Side-chain changes in a minibinder against a Streptomyces killer toxin-like beta/gamma crystallin domain-containing protein

The target, from an unclassified Amycolatopsis, has the sequence: MSIVIPVGVAEATDIVPCAGRDDFLNITVHPINDSSYEQCFANAGVHSVYNKWGNGGAMWLDKFWTGNNRVQWYGDGRWQPENPVDKWVLFSFPGHPGGVRIEQIRIL

The starting binder is: MKEELKKILREIIEALENGDYSSAEYFIKRSEELLKKVDPNSPEAKIIREALSFLKNLGQFESRWVIIAIKHRLKEVDEL

All complexes here are computer models, and all binding outcomes are predictions drawn from them, not measurements.

Each variant is compared with the template, the best design so far, initially the starting binder. The first change is H72->W in the binder's fourth helix, where histidine lies against target W65 and W88. The variant is predicted to bind worse. Tryptophan keeps both neighbors and hydrogen bonds to target D22, but binder E62 now sits near target E38. Repulsion between these acids, or the larger ring's bulk, may outweigh the new bond.

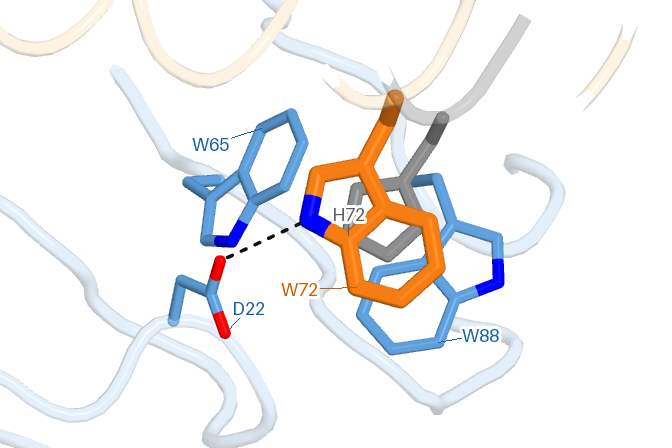
H72->W beside target D22, W65 and W88, with the old side chain gray, the new one orange and target residues blue. These views use one predicted model apiece and draw its polar contacts as dashes; some don't hold up in repeat predictions, and the text doesn't count them.

Binder R73, next along the helix, rests on target W88 and hydrogen bonds to its backbone. R73->L is expected to hurt badly, and the binder has no reliable modeled position. Leucine's side chain cannot donate a hydrogen bond, so the change probably removes an anchor.

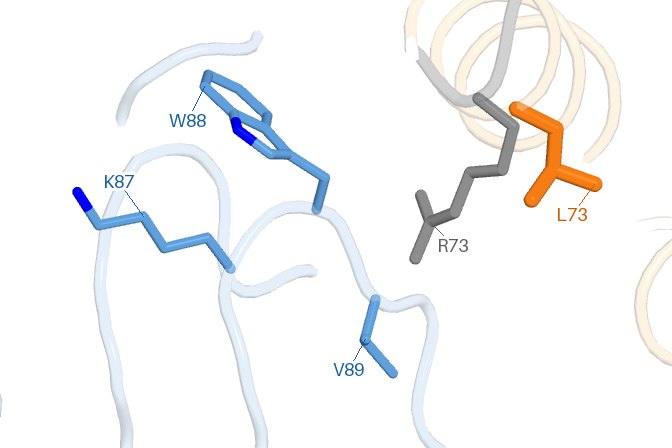
R73->L with target K87, W88 and V89.

N57->K alters a residue in the binder's third helix that only grazes target S92. Predicted binding improves greatly, and this becomes the template. Lysine lies against target L90 and F91, while binder W65 leaves L90. The long hydrocarbon stem likely covers nonpolar surface that asparagine cannot reach.

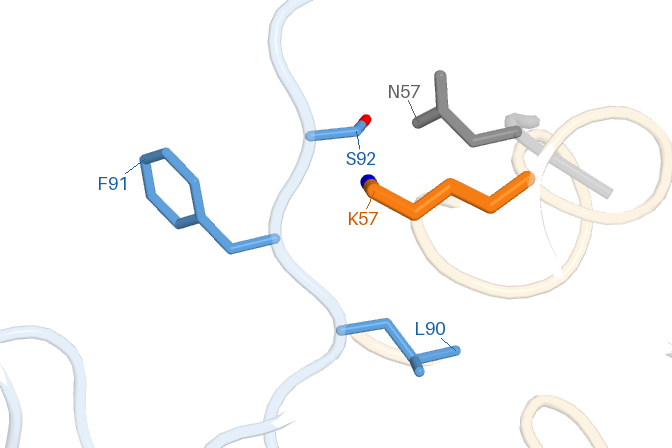
N57->K with target L90, F91 and S92.

In the fourth helix, binder A69 sits against target W65 and L90. A69->M is predicted to impair binding severely. The models settle on no convincing arrangement, which suggests that methionine needs more room than this spot offers.

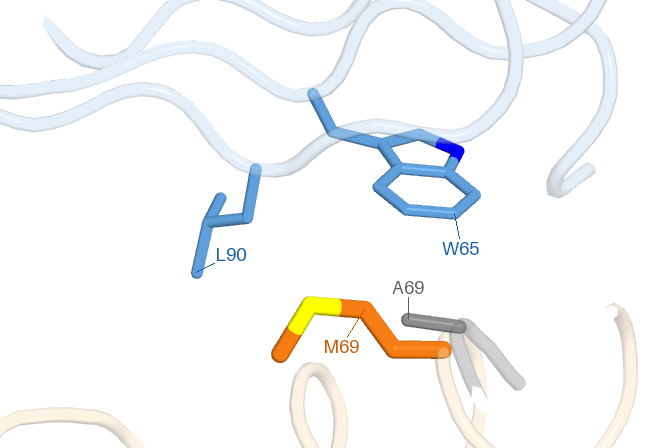
A69->M with target W65 and L90.

A69->T puts a short, branched, polar residue against the same target pair. This too is expected to hurt greatly, again without a dependable placement. Even a small addition may crowd the interface, and threonine also favors helices less than alanine does.

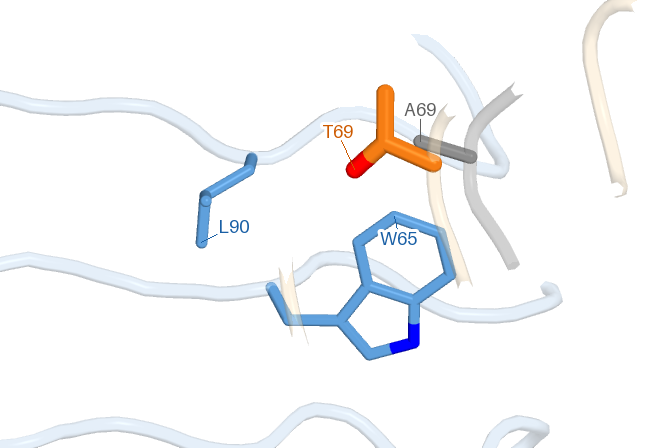
A69->T with target W65 and L90.

The next variant combines F54->V and V66->I. Binder F54, in the third helix, contacts target V89 and L90, while V66, in the fourth, just brushes L90. The pair is predicted to bind worse. Both new residues only skim L90, although binder W65 regains it and H72 meets target W65. Thinner coverage by position 54 could be responsible, but the changes cannot be separated.

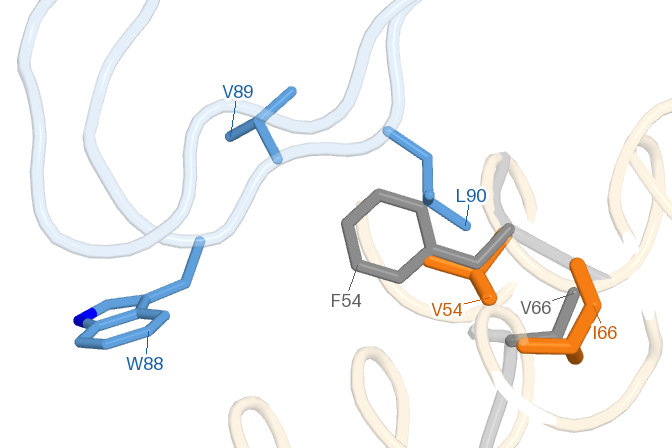
F54->V and V66->I with target W88, V89 and L90.

Binder I68, in the fourth helix, touches target D22 and W65. I68->T is expected to help and is carried forward. Threonine hydrogen bonds to D22, keeps W65 and adds target W88. Binder K57 gains a hydrogen bond to the target L90 backbone and F61 meets target S92, though A69 leaves L90 and E62 approaches target E38. A hydroxyl plausibly suits the acidic D22 better than isoleucine does, and the shifts elsewhere may contribute.

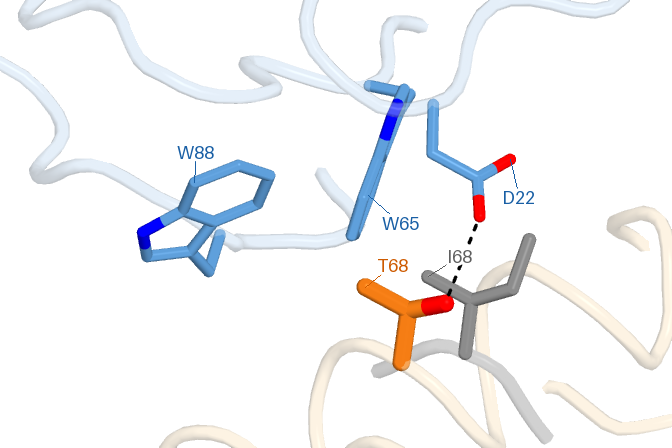
I68->T with target D22, W65 and W88.

F54->Y adds a hydroxyl to the binder ring that covers target V89 and L90. The change is predicted to impair binding. Tyrosine retains only L90, binder K57 stops packing there, and F61 loses target F91 and S92. Binder A69 regains L90 and R73 bonds to the target K87 backbone, but these gains apparently fail to offset the disturbance from the longer side chain.

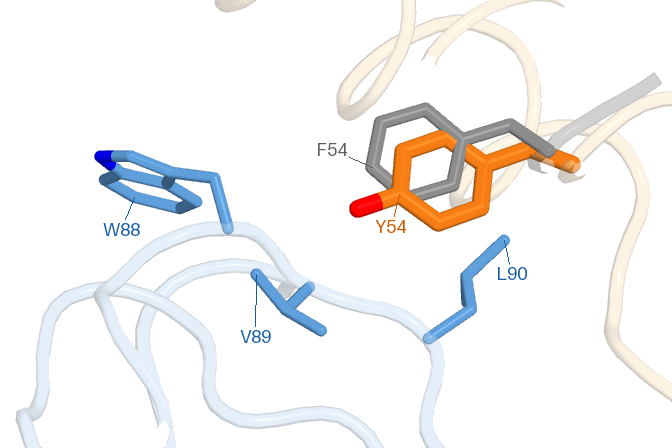
F54->Y with target W88, V89 and L90.

F54->D and W65->F come together. Binder F54 lies on target V89 and L90, while binder W65, in the fourth helix, hydrogen bonds to target D22 and touches target N26, W65 and L90. The variant is predicted to bind better and becomes the template. D54 keeps L90, F65 rests on target D22 and W65, and T68 packs against D22. Binder R64 loses a salt bridge to D22, and F61 leaves target S92. These contacts do not readily explain the gain, and this variant alone cannot credit either change.

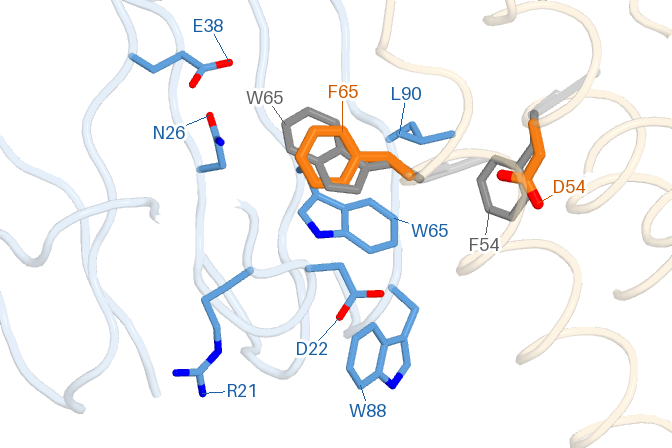
W65->F and F54->D with target R21, D22, N26, E38, W65, W88 and L90.

Another pairing is A69->R with R73->N. In the template, binder A69 touches target W65 and R73 bonds to the target W88 backbone. Together the changes are expected to hurt greatly. R69 takes over that bond and contacts target W65 and L90, while N73 finds no lasting partner. Binder F61 trades target F64 for S92, and V66 leaves L90. Bulk at 69 may displace the helix, though losing R73 could matter just as much.

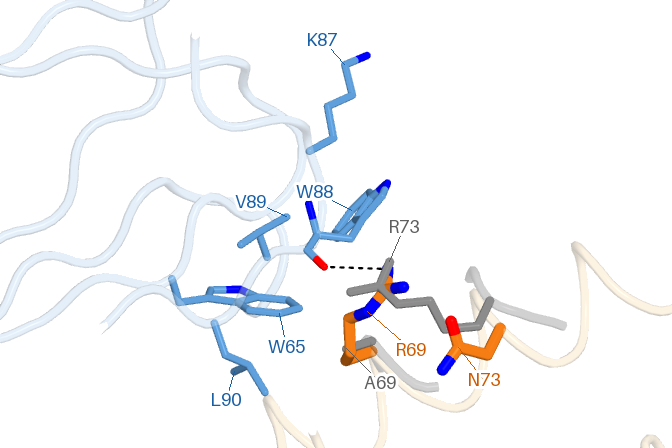
A69->R and R73->N with target W65, K87, W88, V89 and L90.

A69->L enlarges the binder residue facing target W65 without adding polarity. The variant is predicted to bind far worse, and its placement is uncertain. Leucine is well suited to helices, so lack of space is the simplest explanation shared by all the replacements here.

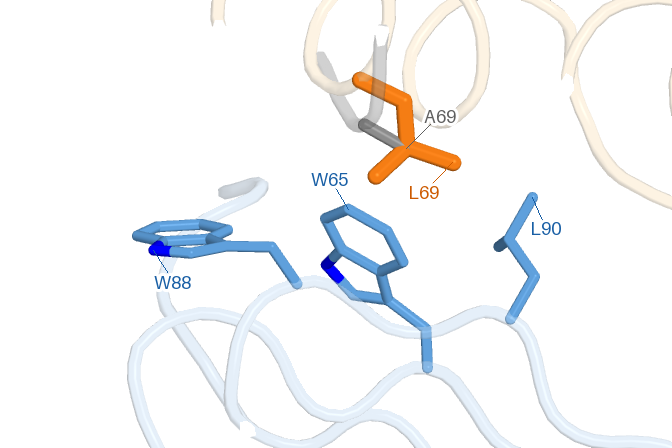
A69->L with target W65, W88 and L90.

Binder F61, in the loop between the third and fourth helices, lies across target K63, F64 and L90. F61->V is predicted to impair binding sharply. Valine keeps K63 and L90 but misses F64. Binder D54 and V66 also lose L90, although F65 picks it up. The ring likely fills this patch and steadies neighboring contacts.

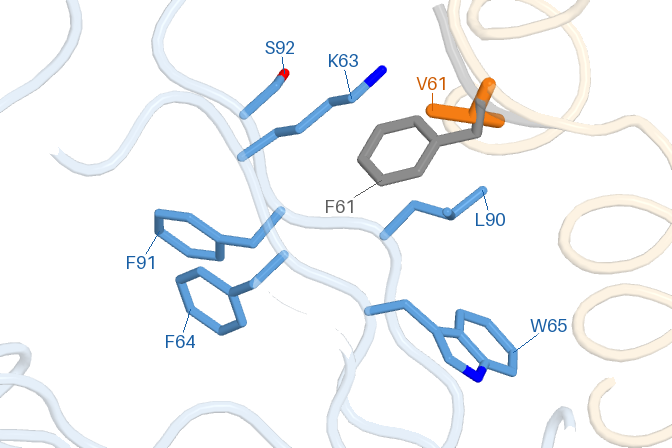
F61->V with target K63, F64, W65, L90, F91 and S92.

F65->W restores the binder's original residue, replacing a phenylalanine that touches target D22 and W65. The reversal is expected to hurt. Tryptophan has the same partners, but binder D54 loses target L90 and R64 loses a hydrogen bond to the target G20 backbone. New contacts from binder K57, A69 and H72, and separation of E62 from target E38, do not compensate. With D54 present, the smaller ring seems to seat the helix better.

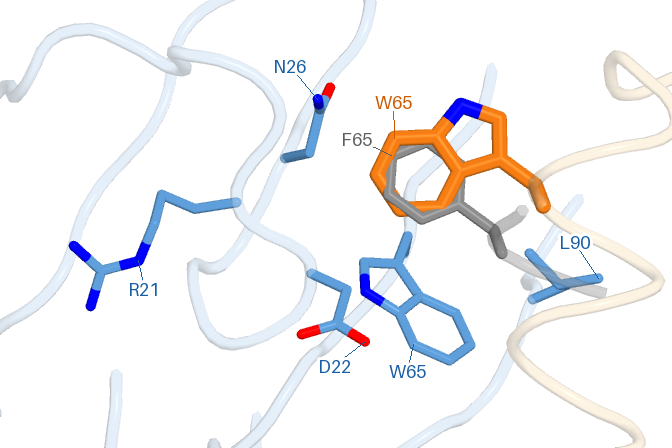
F65->W with target R21, D22, N26, W65 and L90.

T68->F replaces the binder threonine that hydrogen bonds to target D22 and touches target W65 and W88. Predicted binding is essentially unchanged, and the template keeps threonine. The ring lies on target R21, D22 and W65, while binder R64 leaves target G20 for a salt bridge with E38. Broader packing and this new pairing may make up for the lost hydrogen bonds.

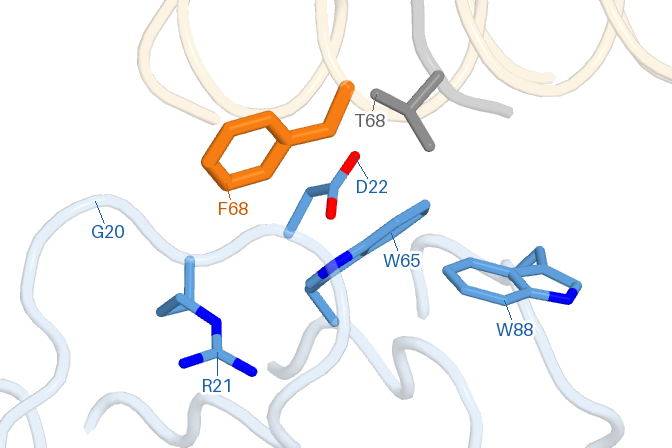
T68->F with target G20, R21, D22, W65 and W88.

F61->A is combined with R64->E. Binder F61 covers target K63, F64 and L90, and R64, in the fourth helix, lies on target G20 and bonds to its backbone. The variant is predicted to bind much worse. A61 retains only L90, E64 has no stable contact, and binder D54 and V66 lose L90. This resembles the valine result at 61, but an acid near target D22 and E38 may add its own penalty.

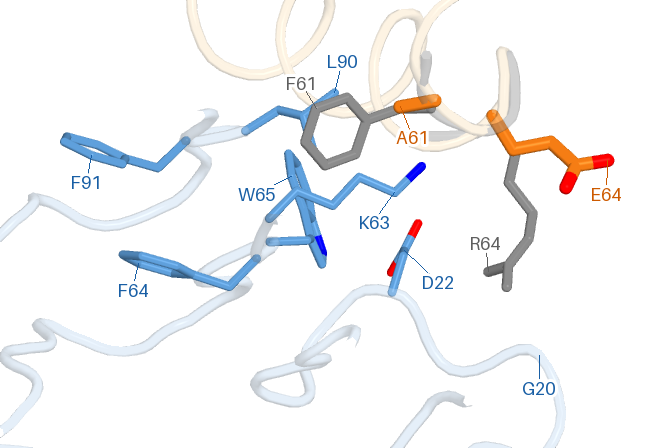
F61->A and R64->E with target G20, D22, K63, F64, W65, L90 and F91.

Binder Q60, in the loop, makes a backbone hydrogen bond to target K63. Q60->E is expected neither to help nor to hurt, so the template stays. Glutamate preserves that bond and adds one to target S92. The useful interaction here probably belongs to the backbone, which both residues supply.

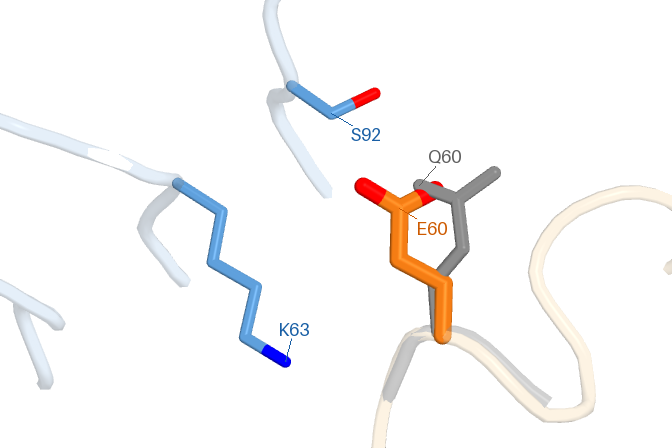
Q60->E with target K63 and S92.

The best design overall carries F54->D, N57->K, W65->F and I68->T. It has a confidently modeled interface and is predicted to bind far better than the starting binder.

Its sequence is: MKEELKKILREIIEALENGDYSSAEYFIKRSEELLKKVDPNSPEAKIIREALSDLKKLGQFESRFVITAIKHRLKEVDEL

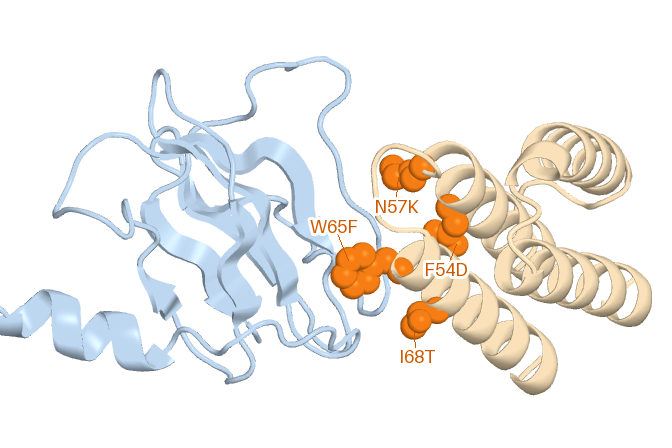
The whole final complex, with the target pale blue, the binder pale orange and side chains that differ from the start as orange spheres.

The predictions favor a binder that closely covers target L90, W65 and W88 and hydrogen bonds to the nearby loop backbones. Around L90, they favor lysine's long stem at binder position 57 and a phenylalanine ring at 61 that also reaches target K63 and F64. Against target W65, they favor alanine at 69 and phenylalanine over tryptophan at 65. At target W88, histidine at 72 is preferred to tryptophan, and arginine at 73 supplies a backbone hydrogen bond.

Near target D22, binder position 68 accepts either a hydrogen-bonding threonine or a broadly packing phenylalanine, and position 60 tolerates glutamine or glutamate. The cases for aspartate at 54, arginine at 64 and valine at 66 are less certain, since they rest on paired changes.

The changes to avoid, by these predictions, are enlarging binder A69, shrinking F61, removing R73, and placing tyrosine at 54 or tryptophan at 65 or 72. An added hydrogen bond is not by itself enough to improve predicted binding.